# Substitutions in a minibinder against an ARR22-like response regulator

The target was the two-component response regulator ARR22-like, from Solanaceae.

Target sequence: MSSSASASSSKSKKRVGPDNDFKVGKQLKVHIVDDDDVSQTTHILFLQKCGVETLGVRNGNVAVNIHDITQMRFDLIFMNSVLPLMDGIQATKKLREMGITTMIVGMTNVNDKEEVRKEFMEAGLDDCYEKPLTPEIFRSLLEKLSNKA

Starting binder sequence: DEIMKRLYLKEVLKAKDKEESLKVLKKYEKYLSPNFVRRMYDNILYVAGGKPEPKEEEENREREREEEQ

Computed backbone of the complex, before any changes:
Amino acid sequence: MSSSASASSSKSKKRVGPDNDFKVGKQLKVHIVDDDDVSQTTHILFLQKCGVETLGVRNGNVAVNIHDITQMRFDLIFMNSVLPLMDGIQATKKLREMGITTMIVGMTNVNDKEEVRKEFMEAGLDDCYEKPLTPEIFRSLLEKLSNKA
Amino acid sequence: DEIMKRLYLKEVLKAKDKEESLKVLKKYEKYLSPNFVRRMYDNILYVAGGKPEPKEEEENREREREEEQ
């Protein structure tokens, strides 16, 4: 119950676990780029329980701008394929063109065609999964980050 | 109502476990569209709670494969 970090993590750590007591080896930072409020929120909730710091944004151009304009960097980016303004394929290509080597995992809708997945992978993804991502997928990805890169 | 959804999303992110998440959803449910509430419920159970089959129980539309999708 100490849970996880969760907890509420942020500020009032005294009611809930500490907000800086993540144990994934070190504090991982995860970026979620998804304009679907349901999937974004539930994925953030799960990652919070894993002790992972998360930042969610809702479109690809904001994701690119965060990396371009700020010094903020992440250990893992979840990139939704469908996004307003700049979609996930475009955002991934742009991040790779900027030299960003962060692990980027694509998220697709249940009926996306194989051609979309192929194009998304070719844009520079490290892997791609259909939403919603399962706890097993999250754990697998976080273990990859803990192992090496 | 978009304002109520934003308030809900902000509050639910403070939930520390599945039980709290569902409690927050219930608190706001009458201010949110039914489809949004259903999706949040299913995803809280599937992702944050680790229970992966909203489909089977739901889908009264189906057995879906059967009658048609």
């Amino acid at each position: 119950m100490s849970s996880s970090a969760s907890a509420s993590s942020s500020k009032s750590k005294k009611r809930v676990g500490p907000d800086n007591d993540f144990k994934v080896g070190k504090q991982l930072k995860v970026h979620i780029v998804d304009d679907d409020d349901v999937s974004q929120t539930t994925h953030i909730l799960f990652l919070q329980k894993c002790g992972v710091e998360t930042l969610g944004v809702r479109n690809g151009n904001v994701a690119v701008n965060i990396h371009d304009i700020t010094q903020m960097r992440f250990d893992l980016i979840f990139m939704n394929s469908v996004l307003p303004l700049m979609d996930g394929i475009q955002a991934t290509k742009k991040l790779r063109e900027m030299g960003i080597t962060t692990m980027i995992v694509g998220m697709t809708n249940v009926n996306d065609k194989e051609e979309v997945r192929k194009e998304f992978m070719e844009a520079g993804l490290d892997d791609c999964y259909e939403k919603p991502l399962t706890p097993e997928i999250f754990r697998s990805l976080l273990e990859k980050l803990s192992n090496k890169a | 109502d978009e304002i109520m959804k934003r308030l809900y999303l902000k509050e639910v992110l403070k939930a520390k476990d599945k039980e709290e998440s569902l409690k927050v959803l219930k608190k706001y449910e009458k201010y949110l569209s039914p489809n949004f509430v259903r999706r949040m419920y299913d995803n809280i159970l599937y992702v944050a709670g680790g229970k992966p089959e909203p489909k089977e129980e739901e889908e009264n539309r189906e057995r879906e494969r059967e009658e048609e999708q």

Nothing here was measured experimentally: the structures and binding effects are all computational predictions.

Candidate 1. E53P replaced a binder loop glutamate that had no steady target contact in the starting design, the first reference. With E53P, predicted binding went up sharply, and this candidate became the reference. P53 packed against target P132, and the pose shifted. Binder L13 gained a backbone hydrogen bond to target Q48, binder N43 a hydrogen bond to target T42, and binder Y46 a contact with target F46, while binder M40, Y46 and V47 left target T42, T134 and H43, respectively. Proline probably supplied a compact nonpolar surface and stiffened the loop.

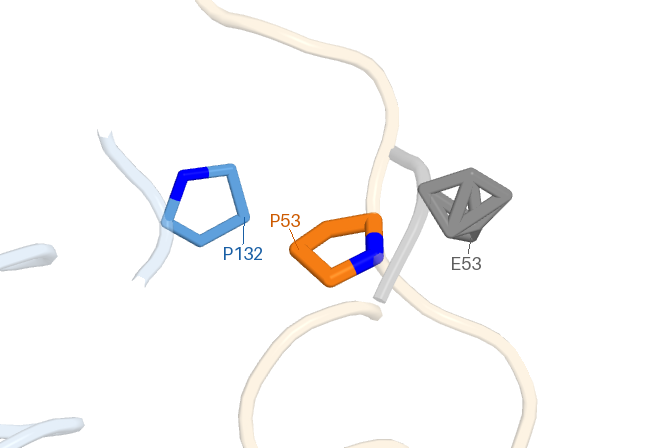
E53P and target P132, with the old binder laid onto the new pose, the old side chain gray, the new one orange and the target residue blue. In every panel, a dashed line is a polar contact in that particular model; some don't hold up in repeat predictions, and the text doesn't count them.

Candidate 2. R39L, in binder helix 3, replaced an arginine that formed a salt bridge with target D36 and lay against target V38. My read of the R39L prediction was a large loss in affinity. The variant had no reliable bound pose. Leucine is nonpolar and cannot pair with aspartate, so the missing salt bridge was a likely cause.

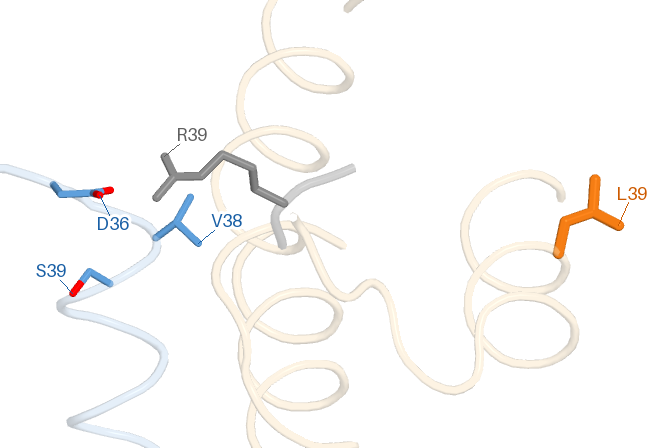
R39L laid onto the reference pose, with target D36, V38 and S39.

Candidate 3. V47Q changed a helix 3 valine that rested against target T42, L45 and F46 and made a backbone hydrogen bond to target K49. Against the target, the V47Q variant was predicted to perform far worse than the reference. Its placement was too uncertain to assign contacts. A longer, polar side chain probably suited this largely hydrophobic patch poorly, since burying an amide without hydrogen-bond partners is costly.

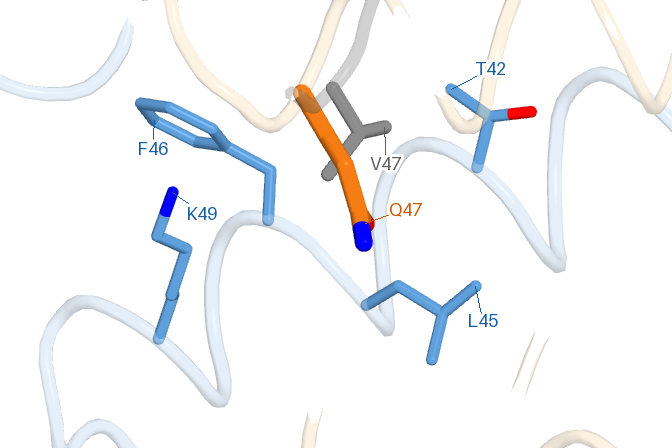
V47Q with target T42, L45, F46 and K49.

Candidate 4. M40W put tryptophan in place of a helix 3 methionine that touched target V38. Where M40W was made, computed affinity fell steeply. No dependable complex emerged. Methionine is slim and flexible, and a rigid indole may not have fitted the space beside V38.

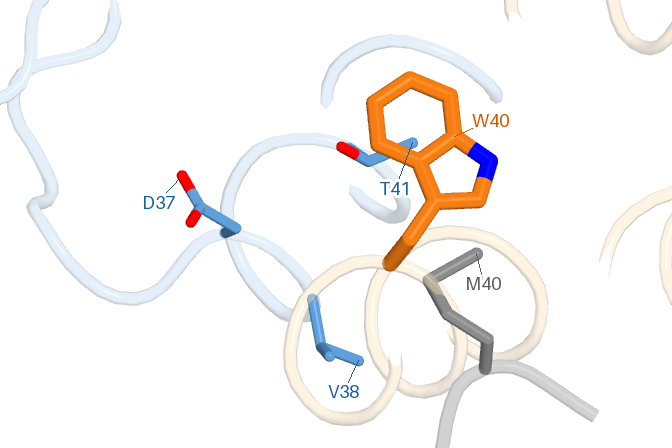
M40W laid onto the reference pose, with target D37, V38 and T41.

Candidate 5. M40R exchanged the same methionine, next to target V38, for arginine. With M40R, predicted binding went down sharply. The binder could not be placed with confidence. Arginine is flexible too, so rigidity could not explain both results at this position; its extra length, or a charge beside a nonpolar valine, may have been the difficulty.

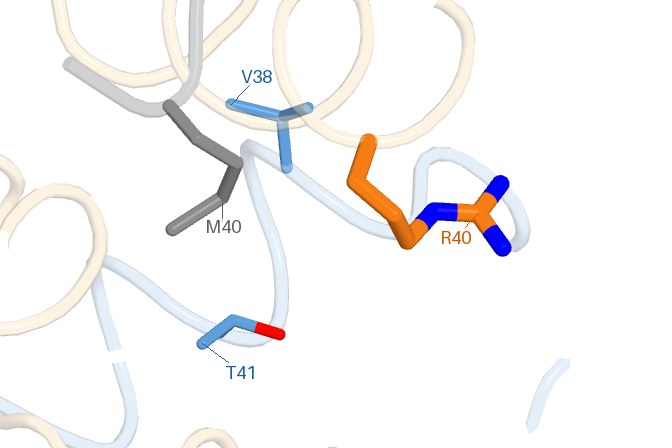
M40R laid onto the reference pose, with target V38 and T41.

Candidate 6. K5Y, in binder helix 1, replaced a lysine that formed a salt bridge with target D37. I read the K5Y prediction as a probable large loss in affinity. The bound arrangement was left unresolved. Tyrosine carries no positive charge, which suggested that the pairing with D37 had helped hold helix 1 in place.

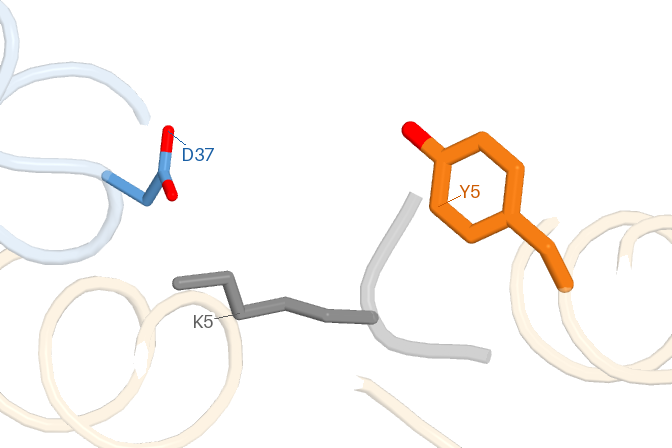
K5Y laid onto the reference pose, with target D37.

Candidate 7. R39W placed tryptophan at the helix 3 position where arginine paired with target D36 and touched target V38. In the modelling, the R39W variant performed far worse than the reference. It yielded no trustworthy pose. A large ring evidently compensated for the lost charge no better than leucine had.

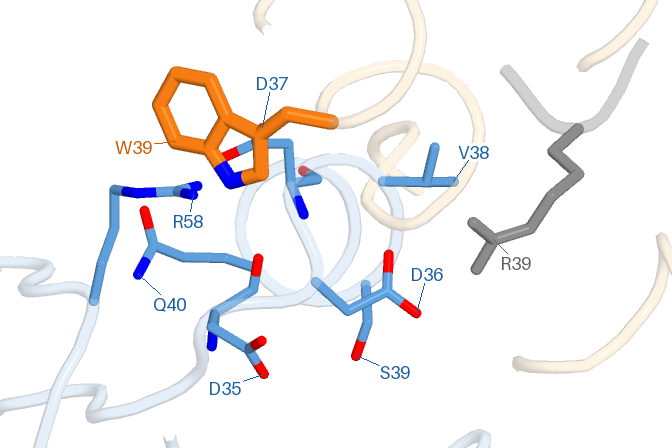
R39W laid onto the reference pose, with target D35 through Q40 and R58.

Candidate 8. Y46Q replaced a helix 3 tyrosine that packed against target F46 and P135 and hydrogen-bonded to the backbone of target L133. Where Y46Q was made, predicted affinity dropped a long way. New contacts could not be assigned reliably. Glutamine can form hydrogen bonds, but it probably lacked both the reach to L133 and the broad ring face that suited the nonpolar neighbors.

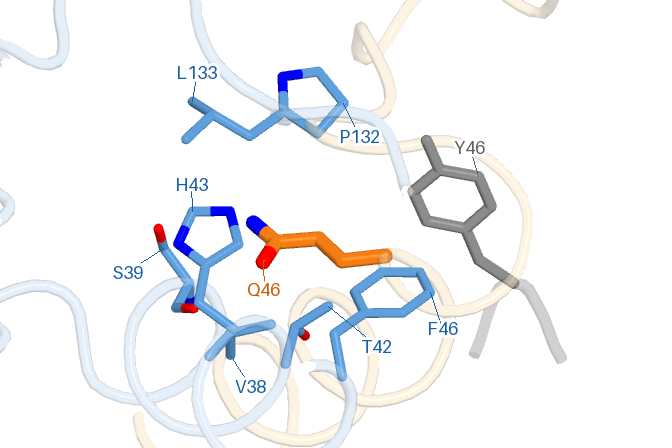
Y46Q laid onto the reference pose, with target residues including T42, F46, P132 and L133.

Candidate 9. R6E reversed the charge of a helix 1 arginine that formed a salt bridge with target D37 but also lay against the like-charged target R58. With R6E, predicted binding stayed put, and the reference was kept. E6 formed a salt bridge with R58. Binder E2 no longer sat near target D37, and binder L13 lost contact with target T41. Trading one ion pair for another plausibly left the balance even.

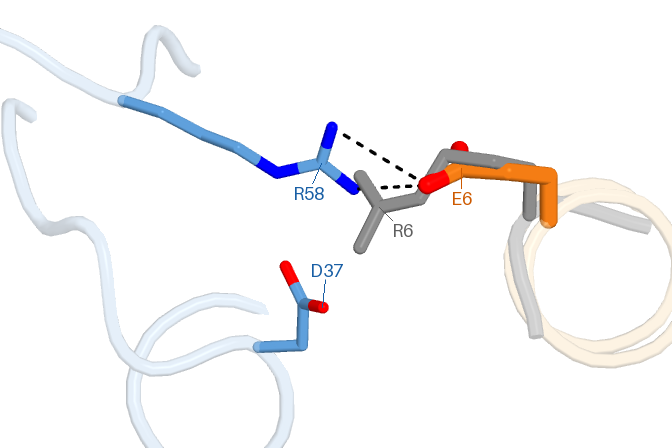
R6E with target D37 and R58.

Candidate 10. R39F substituted phenylalanine for the helix 3 arginine that met target D36 and V38. My read on R39F was a large loss in predicted affinity. The model settled on no convincing complex. Leucine, tryptophan and phenylalanine differ in size and shape but are all uncharged, so losing the D36 salt bridge was the simplest shared explanation.

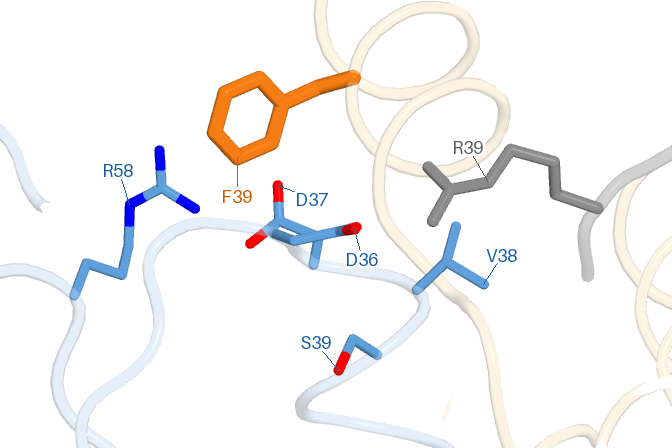
R39F laid onto the reference pose, with target D36 through S39 and R58.

Candidate 11. P53M changed the binder loop proline that rested on target P132. Against the target, the P53M variant was computed to perform far worse than the reference. M53 only grazed P132, and the pose shifted. Binder L13 lost its backbone hydrogen bond to target Q48, and binder Y46 left target F46. Both contacts had arrived with the proline, suggesting that its ring shape and backbone restraint mattered more than hydrophobicity alone.

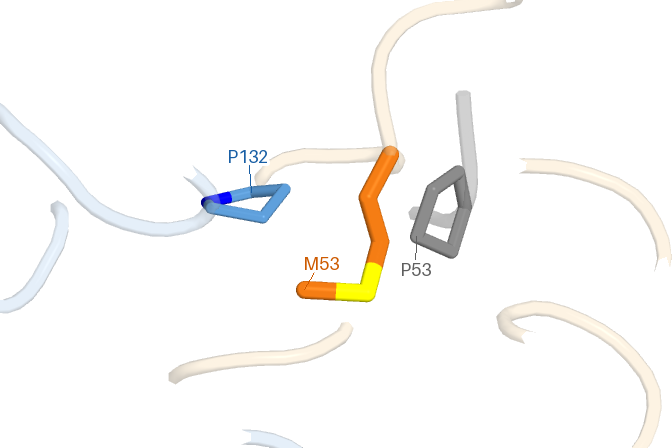
P53M with target P132.

Candidate 12. M40Y introduced tyrosine where the helix 3 methionine contacted target V38. Where M40Y was made, modelled affinity fell heavily. The binder's position was uncertain. Tyrosine, tryptophan and arginine are all larger than methionine and all carry polar groups, which pointed to a site with little room for added bulk or polarity.

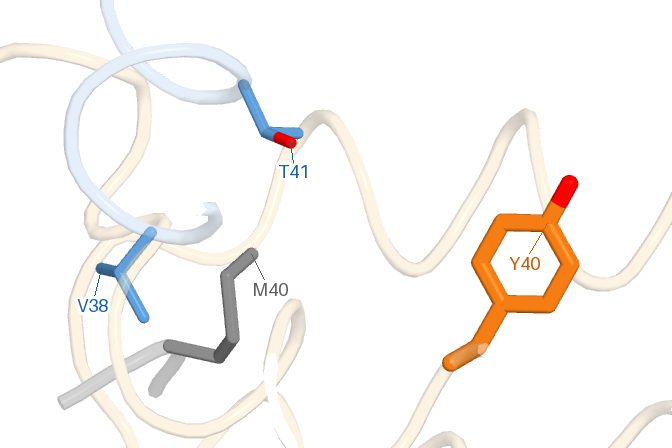
M40Y laid onto the reference pose, with target V38 and T41.

Candidate 13. L9I swapped a helix 1 leucine, packed against target D37 and T41, for its isomer. With L9I, predicted binding held about level, and the substitution was not carried forward. I9 touched D37 but no longer T41. Binder M40 picked up target T41, binder E58 hydrogen-bonded to target N109, and binder R65 formed a salt bridge with target D35. Keeping the same size and nonpolar character probably made the change tolerable, though the added contacts brought no evident gain.

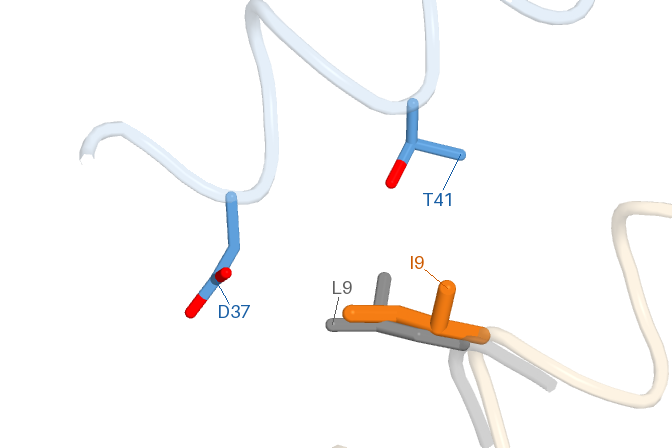
L9I with target D37 and T41.

Candidate 14. F36Y added a hydroxyl to a helix 3 phenylalanine that lay on target V38. I read the F36Y prediction as a probable loss in affinity. Y36 touched both target D37 and V38. Binder M40 gained target T41 and binder E58 gained target V82 and N109, while binder L9 lost target T41, binder Y46 lost target P135, and binder E2 moved away from target D37. These mixed changes gave no clear explanation, although the hydroxyl may have been poorly accommodated against D37.

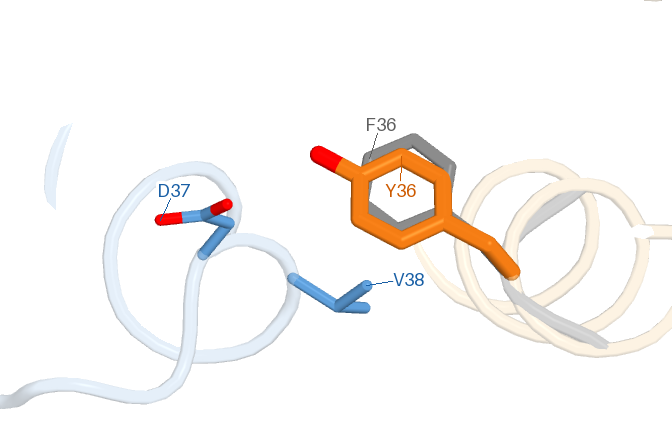
F36Y with target D37 and V38.

Candidate 15. E57T replaced a glutamate, in the loop before binder helix 4, that only brushed target V110 and N111. The E57T variant was predicted to perform better than the reference and took its place, with E53P retained. T57 packed against V110. Binder E58 gained packing with target V82 and a hydrogen bond to target N109, and binder R65 paired with target D35. Short, branched threonine probably fitted against valine and steadied the loop. The E58 and R65 contacts had appeared in other candidates without a net benefit, so they seemed unlikely to be the whole reason.

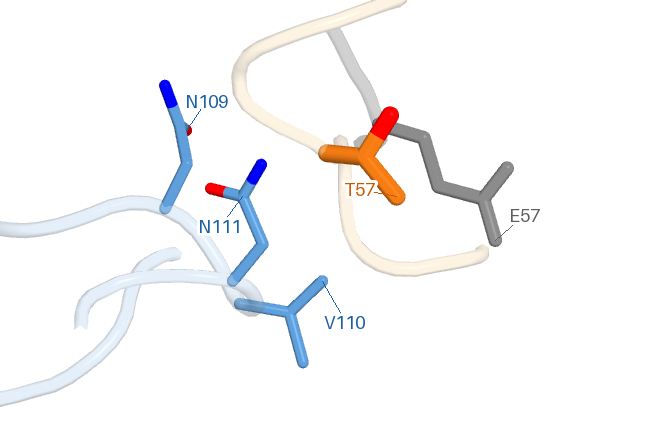
E57T with target N109, V110 and N111.

Candidate 16. D1N neutralized the side chain of the binder's first residue, which had no lasting target contact. Where D1N was made, predicted affinity was preserved, and the reference stood. N1 likewise made no steady contact, so this charge was probably too far from the target to matter.

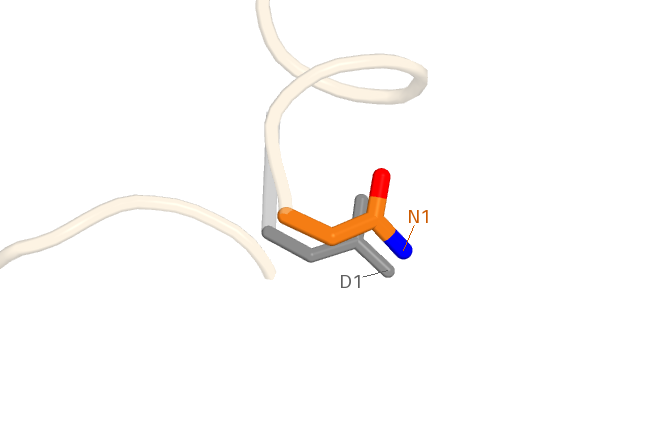
D1N, with no target residue close enough to be drawn.

Candidate 17. T57L put leucine in place of the loop threonine that sat against target V110. With T57L, predicted binding went down. L57 made no steady target contact, and the backbone-to-backbone hydrogen bond between binder E56 and target V110 was lost. Binder E58 left target V82 and N109 and came near the like-charged target D36. Since both leucine and glutamate fared worse than threonine, a compact side chain seemed important for seating this loop.

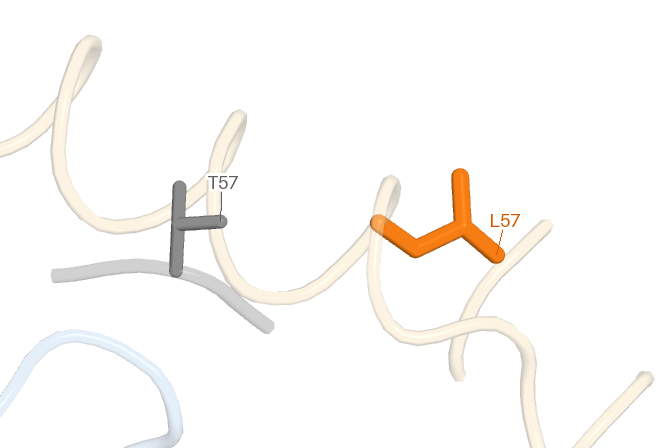
T57L, with the old binder laid onto the new pose and no target residue close enough to be drawn.

Candidate 18. N43H changed a helix 3 asparagine that touched target V38 and T42 and hydrogen-bonded to the latter. My read of the N43H prediction was probably no real difference, so asparagine stayed. H43 kept the same packing and the hydrogen bond. Histidine can also donate or accept hydrogen bonds, which likely let it fill the same role.

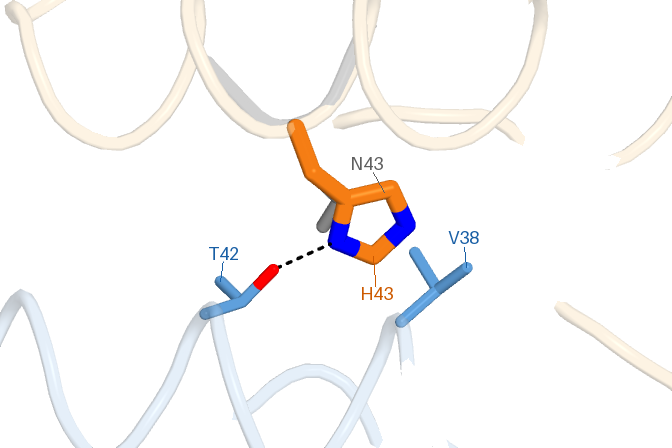
N43H with target V38 and T42.

Candidate 19. S21K, in binder helix 2, replaced a serine with no consistent target contact. Against the target, the S21K variant was predicted to perform on par with the reference, and it was not adopted. K21 reached target L45. A peripheral contact by a flexible lysine may have gained only about as much as it cost in freedom of movement.

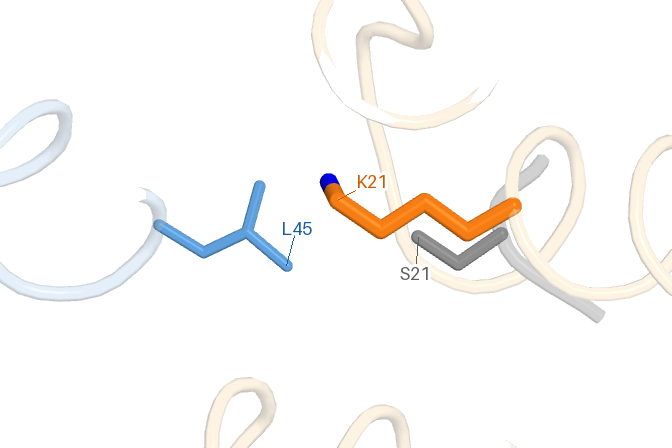
S21K with target L45.

The best design overall was candidate 15, which carried E53P and E57T and was predicted to bind far better than the starting design, with a confidently modelled interface.

Final binder sequence: DEIMKRLYLKEVLKAKDKEESLKVLKKYEKYLSPNFVRRMYDNILYVAGGKPPPKETEENREREREEEQ

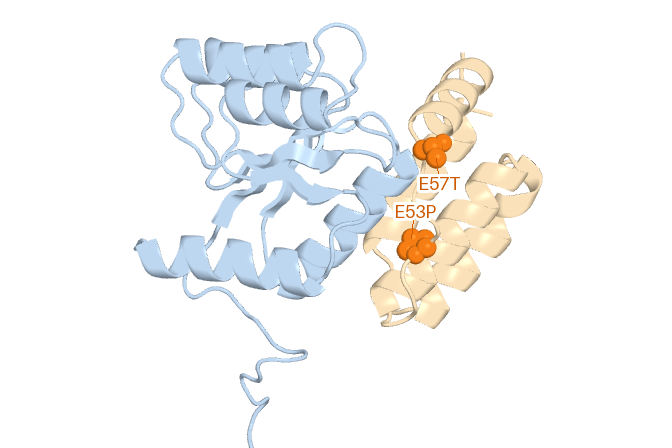
The whole final complex, with the target pale blue, the binder pale orange and the side chains from E53P and E57T as orange spheres.

The predictions favored positive side chains facing the target's acidic stretch, D35 to D37. Binder K5 paired with target D37 and binder R39 with target D36, and every uncharged replacement tried at either position was very costly. Binder R61 and R65 added salt bridges to this stretch but were not varied. On the neighboring, largely nonpolar target helix, the predictions favored binder F36 and M40 against target V38, binder V47 against target L45 and F46, and the aromatic binder Y46 against target F46 and P132, hydrogen-bonded to the backbone of target L133. Binder L9 and L13 lined the same helix, with isoleucine tolerated at position 9, and either asparagine or histidine at binder position 43 supplied the hydrogen bond to target T42.

Against the target's loops, the predictions favored compact binder residues: proline at position 53 for target P132 and threonine at position 57 for target V110. The substitutions tried at binder positions 1, 6 and 21 made little difference. The changes to avoid, by these predictions, were removing the binder's positive charge at 5 or 39, adding bulk at 40, adding polarity at 36 or 47, giving up the aromatic ring at 46, and placing longer, flexible side chains at 53 or 57.